# Fitting a minibinder to a ferredoxin-type domain

How does a small helical protein grip a surface where oily side chains lie among charged and polar ones? Covering the oily groups shields them from water, but covering a polar group carries a cost unless it finds a new partner. This is the problem posed by a site on a 2Fe-2S ferredoxin-type domain-containing protein from a Spirochaetaceae bacterium.

Target sequence: MRVSFLLNGDKTTLNVQPNTRLIEVLRKDLALTGARPGCLYGTCGFCAILLDGELSLSCMIPAFRVNNCVVTTIEGFMETRDFRDIEIGFHRAGSVPCKFCASAKVLTTHWAITSHPTPDSDTLNRAVNAVQCRCTSYARFSNAIRYSAEVRRKRLHGRKR

Starting binder, 63 residues: SNEMIKNFARGMVRNHQVDDGYTEEELEKILVRLKREFEKREGRPMDFDDMVREFFKWLKENQ

The target offers nonpolar M1, P18, M60, I61, P62 and F64, alongside polar N19 and N67 and positively charged R21 and R65. The binder approaches mainly with helices 1 and 3.

All structures and binding changes here come from a computer model that assesses predicted interfaces, and none is measured. Each mutant is built on the best design so far and compared with it. Substitutions carry forward only when the mutant ranks better.

## 1. N7V

Binder N7, in helix 1, rests against target I61. What happens when nonpolar valine replaces it?

Prediction: Binding is reduced, and the model cannot place the mutant reliably. Valine might seem a natural partner for isoleucine, but it gives up hydrogen bonding and is a modest helix former. Either could matter. N7 stays.

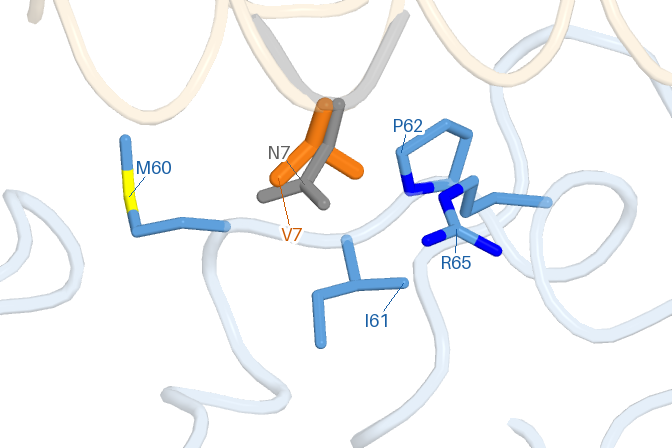
N7V near target M60, I61, P62 and R65, with the old side chain gray, the new one orange and target residues blue, as in all close-ups. In every panel, a dashed line is a polar contact in that particular model; the discussion ignores those that don't recur across predictions.

## 2. F8Y

Binder F8, in helix 1, packs against target P62 and F64. How does tyrosine fare there?

Prediction: The mutant ranks worse, with no dependable binding geometry. Tyrosine adds only a hydroxyl, which suggests that this nonpolar spot lacks either room or a partner for it.

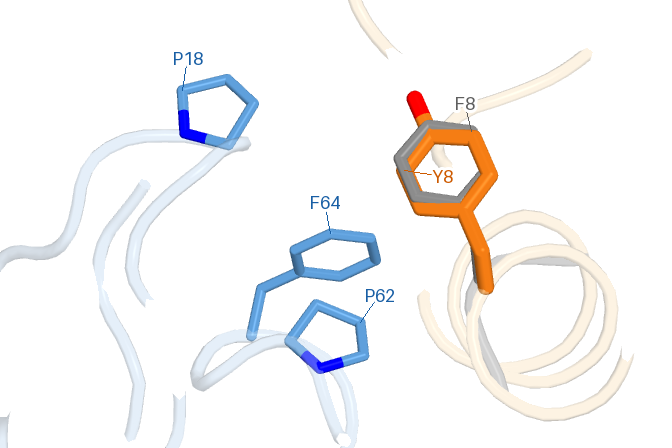
F8Y beside target P18, P62 and F64.

## 3. N7Y, F48Y and D49Q

Binder N7 touches target I61. In helix 3, F48 lies against target N19, R21, I61 and P62, while D49 grazes N19. What follows from two tyrosines and a glutamine?

Prediction: Binding is reduced, and the arrangement of the complex becomes uncertain. Added bulk, a buried hydroxyl or the lost charge could each contribute, but this mutant cannot separate them.

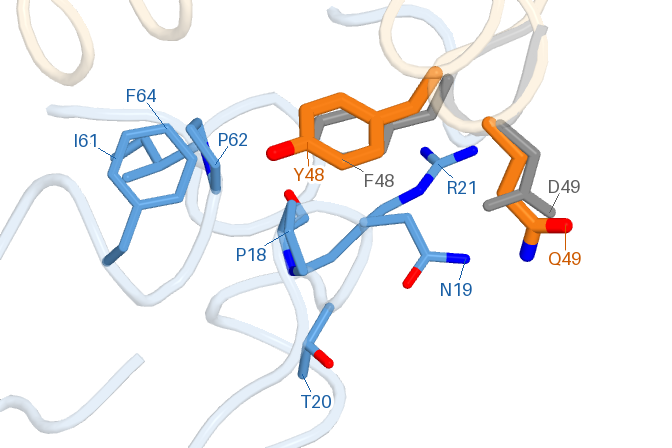
F48Y and D49Q near target N19, R21, I61 and P62.

## 4. R10K

Binder R10, in helix 1, leans on target R65, bringing positive charges together. What does lysine do here?

Prediction: Binding is essentially unchanged. The binder docks differently, with K10 just brushing target D52. Because the charge is retained and the whole binder moves, this says little about the cost of repulsion. R10 stays.

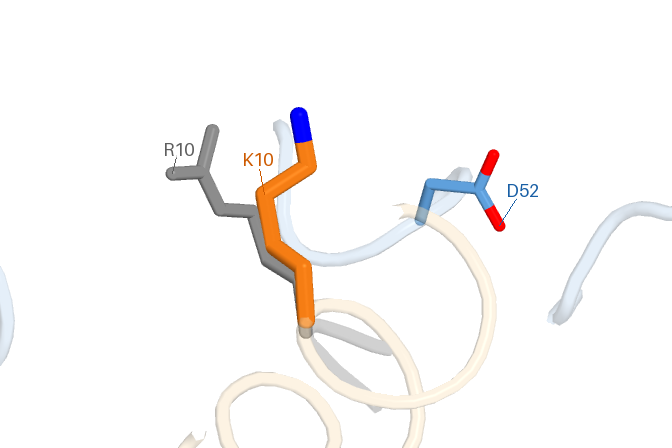
R10K with target D52.

## 5. N15V

Binder N15, in helix 1, hydrogen-bonds to target N67 and the backbone of target F64. What is the effect of valine, which cannot make these bonds?

Prediction: Binding is improved, and N15V carries forward. V15 packs against the same target residues, and elsewhere binder D49 forms a salt bridge with target R21. Hydrogen bonds at an interface must repay the loss of bonds to water, so a compact nonpolar contact may be the better bargain here. The salt bridge may also help.

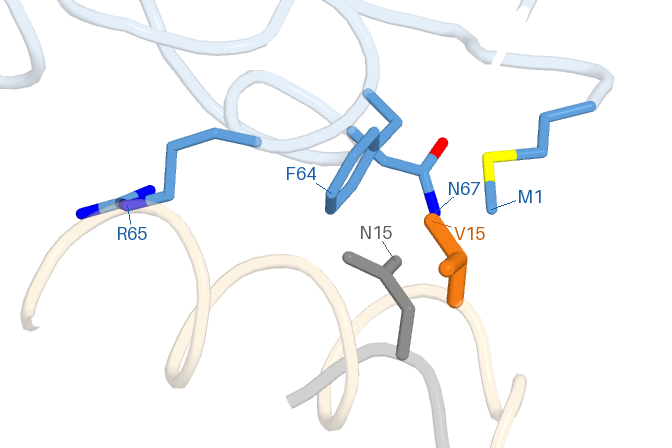
N15V among target M1, F64, R65 and N67.

## 6. D49S

Binder D49, in helix 3, now pairs with target R21. How does small, neutral serine compare?

Prediction: The mutant ranks far worse and has no reliable placement on the target. Serine cannot balance arginine's charge, so the lost salt bridge is the likely cause.

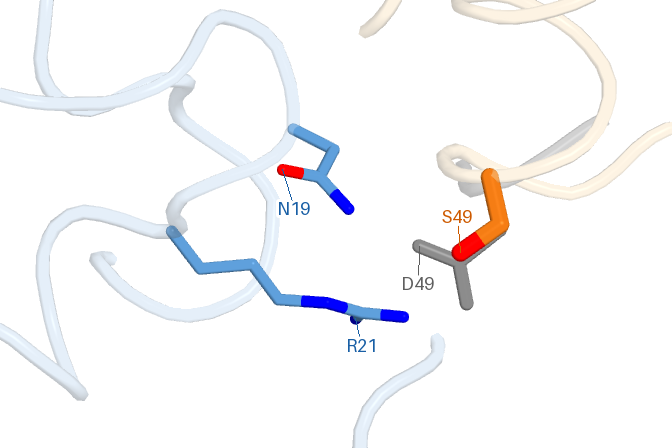
D49S near target N19 and R21.

## 7. F8M

Binder F8 sits against target P62 and F64. What happens with methionine, also nonpolar but flexible?

Prediction: Binding is reduced. M8 keeps the contact with F64 but loses P62. A flat ring apparently spans these target residues in a way that a slender chain does not.

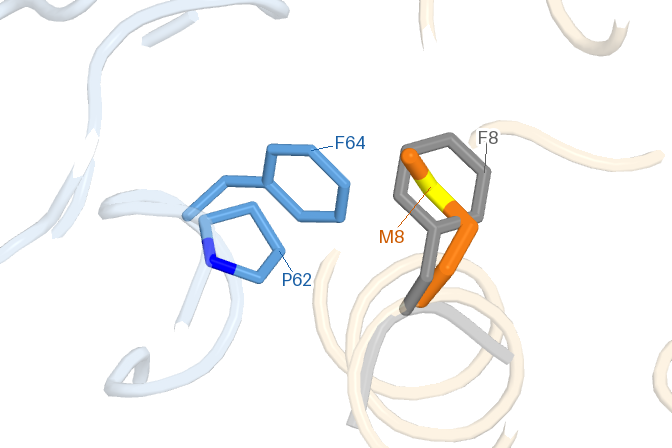
F8M beside target P62 and F64.

## 8. V32T

Binder V32, in helix 2, makes no lasting contact with the target. What does the similarly shaped but polar threonine change?

Prediction: The ranking stays about level, so V32 is retained. T32 also remains off the interface, which probably explains the indifference. Binder V15 picks up a contact with target M1, without evident benefit.

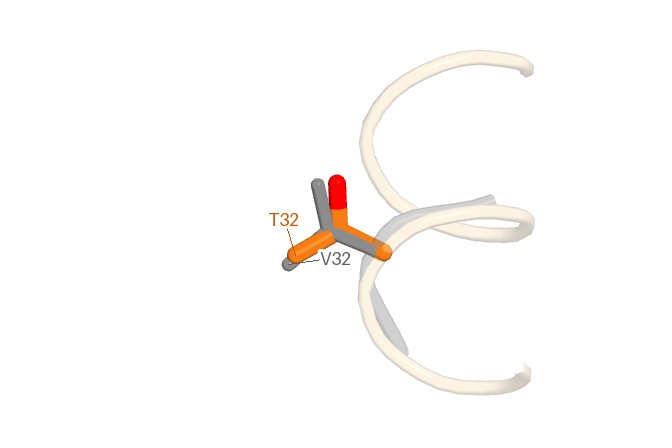
V32T, with no target residue close enough to draw.

## 9. V15Y

Binder V15 nestles against target F64 and N67. How does a tyrosine ring fare in its place?

Prediction: Binding is greatly reduced, and the model finds no convincing complex. The space that suits valine is probably too tight for so large a side chain.

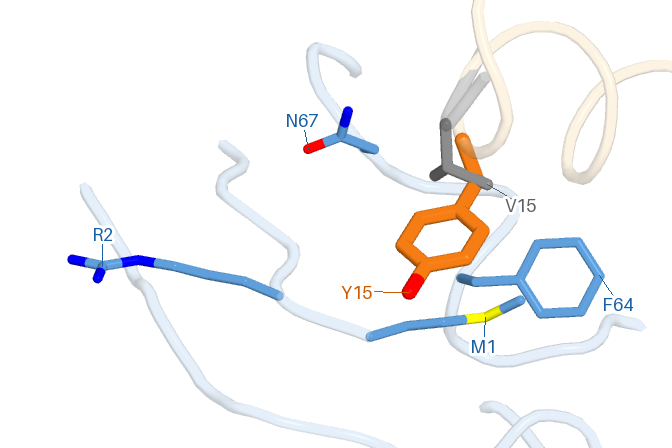
V15Y near target M1, R2, F64 and N67.

## 10. G21E

Binder G21 lies in a loop, without persistent target contact. What follows when it becomes glutamate?

Prediction: The mutant ranks better, and G21E is kept. E21 has no steady target partner either. Binder V15 gains a contact with target M1, but that also appears with V32T, which brings no gain. The contacts leave this result unexplained, although replacing glycine may make the loop less flexible.

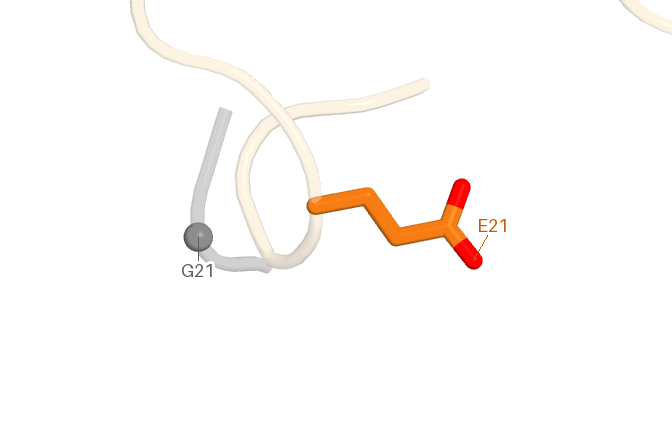
G21E, with no target residue near enough to show.

## 11. V15Q, L27A and K29R

Binder V15 now touches target M1, F64 and N67, while L27 and K29 in helix 2 have no stable target contacts. What do glutamine, alanine and arginine do together?

Prediction: Binding is reduced. The binder shifts, and Q15 meets target L50, G53, V70 and T72, hydrogen-bonding to T72 and the backbones of D52, G53 and V70. A27 and R29 stay off the interface. Binder R14 loses its bond to the target N67 backbone, and binder V52 leaves target P18. The new hydrogen bonds apparently fail to compensate, though no single substitution can be blamed.

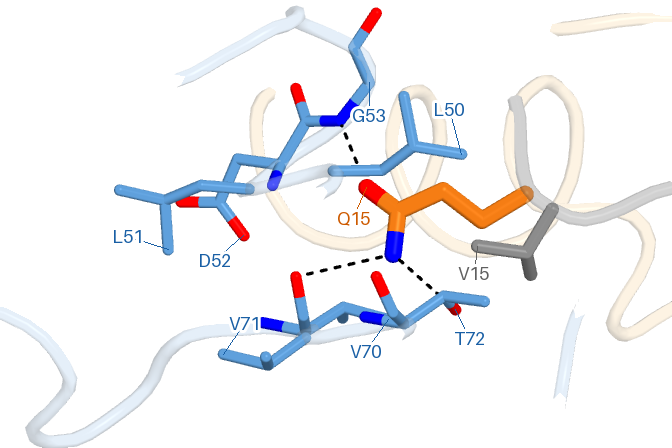
V15Q near target L50, D52, G53, V70 and T72.

## 12. F8V

Binder F8 covers target P62 and F64. What is the result with the smaller valine?

Prediction: Binding is sharply reduced. V8 scarcely reaches either residue. Binder N7 trades a hydrogen bond with target R65 for one to the target M60 backbone and packing on I61. Binder F48 loses target M60, and the salt bridge from binder D49 breaks. The ring therefore seems to help position both helices.

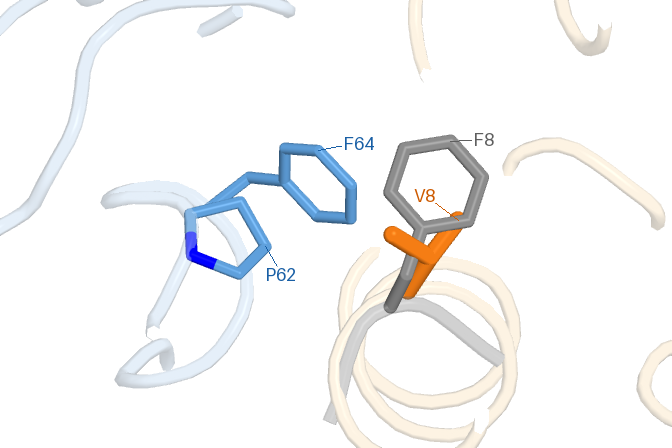
F8V beside target P62 and F64.

## 13. R14G

Binder R14, in helix 1, hydrogen-bonds to the backbones of target N67 and N68, with its charge close to target R65. What happens when glycine removes the side chain?

Prediction: The mutant ranks much worse. G14 makes no lasting contact, binder V15 loses target F64 and N67, and binder Q17 loses target M1. Any relief from repulsion seems to be outweighed by lost contact and by glycine's tendency to loosen a helix.

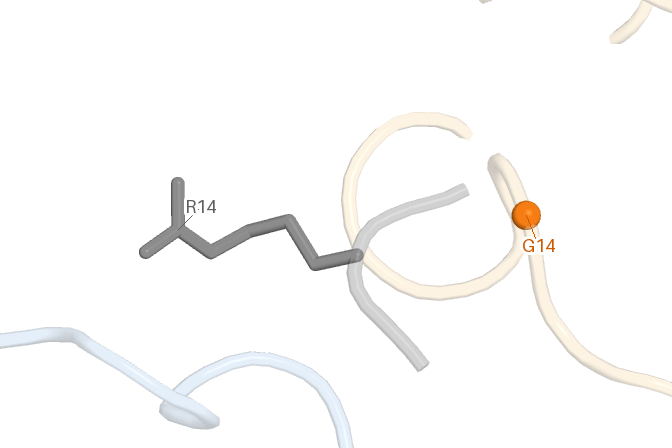
R14G, with no target residue within drawing range.

## 14. R14T

Binder R14 still bonds to the backbones of target N67 and N68, near the like charge of R65. How does short, neutral threonine compare?

Prediction: Binding is improved, and R14T joins the best design so far. T14 packs against target N67 and hydrogen-bonds to it through its own backbone. Threonine and glycine both remove the charge, so that alone cannot explain the gain. Threonine probably eases repulsion while keeping a side chain that supports local packing.

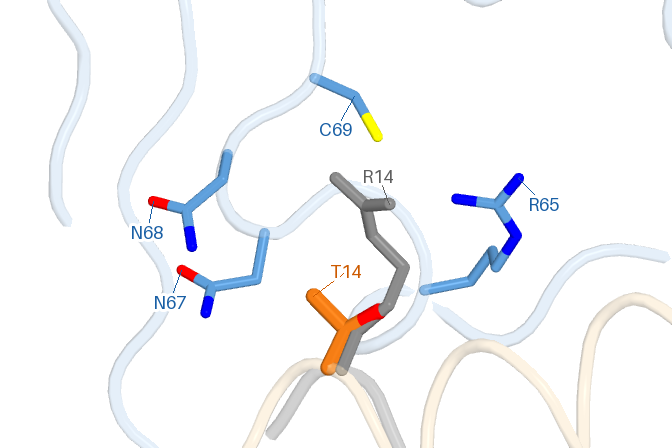
R14T near target R65, N67, N68 and C69.

## 15. F8D

Binder F8 lies on target P62 and F64. What does negatively charged aspartate do there?

Prediction: Binding is heavily reduced, and no trustworthy docking emerges. Aspartate removes the ring and would bring a charge against nonpolar groups, both likely penalties.

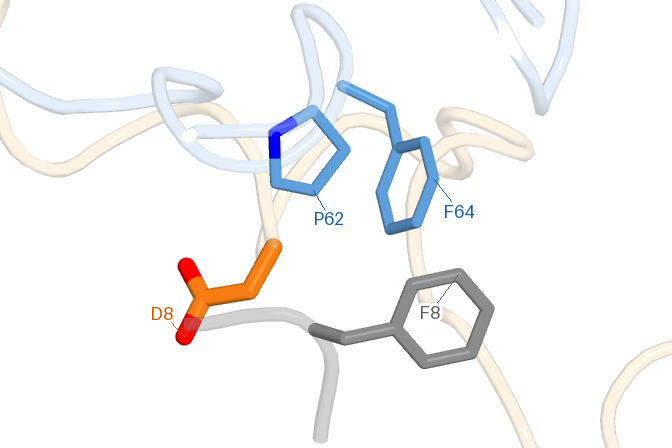
F8D beside target P62 and F64.

## 16. M4F, F8Y and G11E

Along helix 1, binder M4 touches target M60, F8 touches P62 and F64, and G11 skims F64 and R65. What follows when all three are enlarged?

Prediction: The mutant ranks far worse, and its position on the target is uncertain. F8Y is unfavorable alone in an earlier design and probably contributes. Glutamate at position 11 might crowd the interface, but neither it nor M4F is isolated.

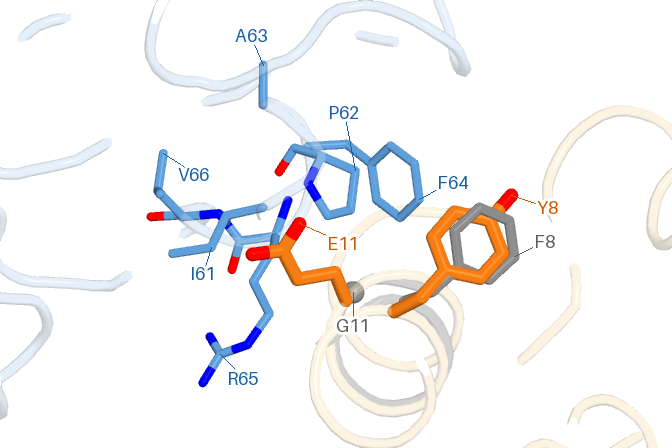
F8Y and G11E near target I61, P62, F64 and R65.

## 17. M12A, Q17L and V32T

Binder M12 in helix 1 packs against target F64, loop residue Q17 touches target M1, and V32 is off the interface. How do alanine, leucine and threonine fare together?

Prediction: Binding is improved, and all three substitutions carry forward. A12 only grazes F64, L17 now packs against it, and T32 stays clear of the target. Binder T14 loses its backbone bond to target N67, and binder V52 loses target P18. Leucine may take over from methionine in covering F64. V32T makes little difference alone in an earlier design, but the credit cannot be firmly divided.

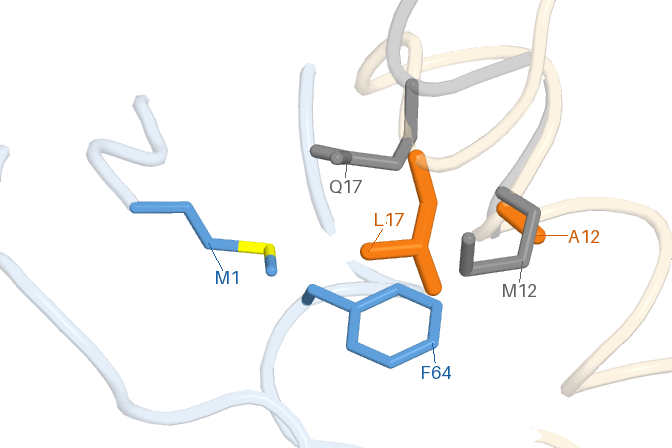
Q17L and M12A near target M1 and F64.

## 18. N7T, V15Y and L17V

Binder N7 now packs against and hydrogen-bonds to target R65. V15 touches target M1, F64 and N67, and L17 touches F64. What do threonine, tyrosine and valine do at these positions?

Prediction: Binding is strongly reduced, with no credible placement. V15Y is a plausible cause, given its earlier result alone. The shorter side chains at 7 and 17 may also fall short of their partners.

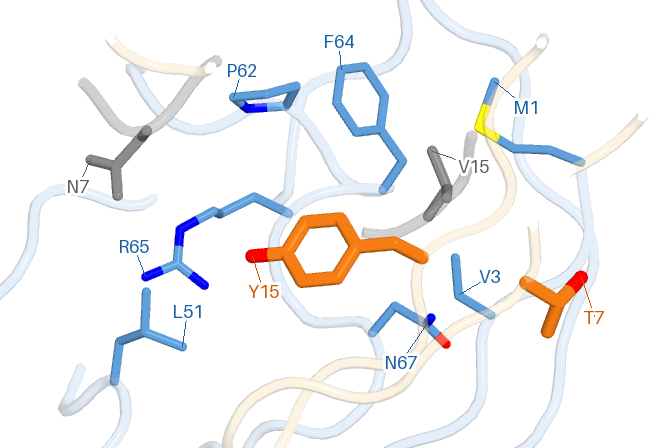
V15Y and N7T near target M1, F64, R65 and N67.

## 19. R10P

Binder R10 rests against target R65 despite their like charges. What happens with uncharged proline?

Prediction: The mutant ranks far worse, and the model cannot dock it dependably. Proline lacks the backbone NH that a helix needs, so it probably distorts helix 1. Lysine, which suits helices, is tolerated here in an earlier design.

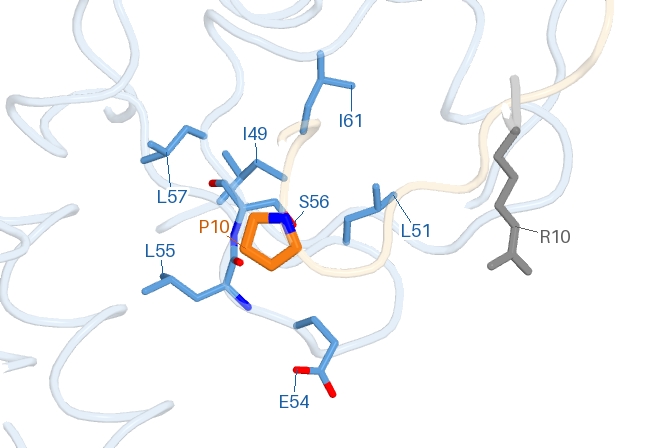
R10P near target I49, L51, E54, L55 and I61.

## The resulting design

The best design overall is mutant 17, which carries M12A, R14T, N15V, Q17L, G21E and V32T. Its predicted binding is greatly improved over the start, and the model is confident in its interface.

Final binder: SNEMIKNFARGAVTVHLVDDEYTEEELEKILTRLKREFEKREGRPMDFDDMVREFFKWLKENQ

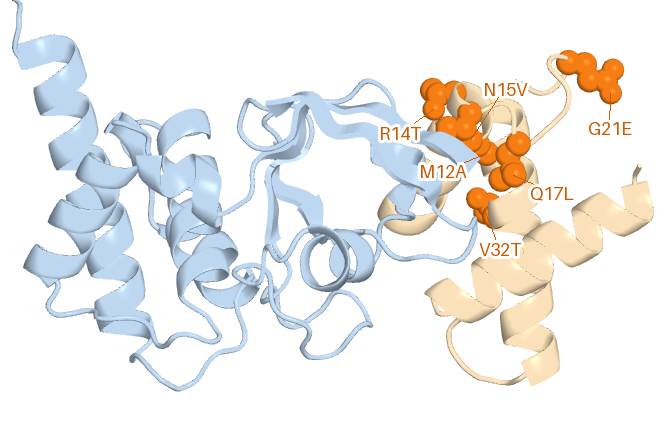
The whole final complex, with the target pale blue, the binder pale orange and side chains that differ from the start as orange spheres.

## What this target wants from a binder

The predictions favor close nonpolar packing around target P62 and F64. Binder position 8 does best with phenylalanine, ahead of tyrosine, methionine, valine and aspartate. Position 15 favors compact valine against target M1, F64 and N67. Leucine at 17 with alanine at 12 also suits this patch, though they are tested only together.

On helix 3, the predictions favor a negative charge at 49, opposite target R21. Binder F48 spans target N19, R21, M60, I61 and P62, although it is never varied alone. Binder M4, D47, V52 and F56 extend the modelled interface to target M60, Y41, N19 and P18, respectively, with their individual importance untested.

Near target R65, asparagine is preferred to valine at binder position 7, and threonine to arginine or glycine at 14. Away from the interface, glutamate at 21 is favored for reasons that remain unclear.

The changes to avoid, according to these predictions, are replacing F8, putting a bulky ring at 15, removing the charge at 49, and introducing glycine at 14 or proline at 10 in the main binding helix.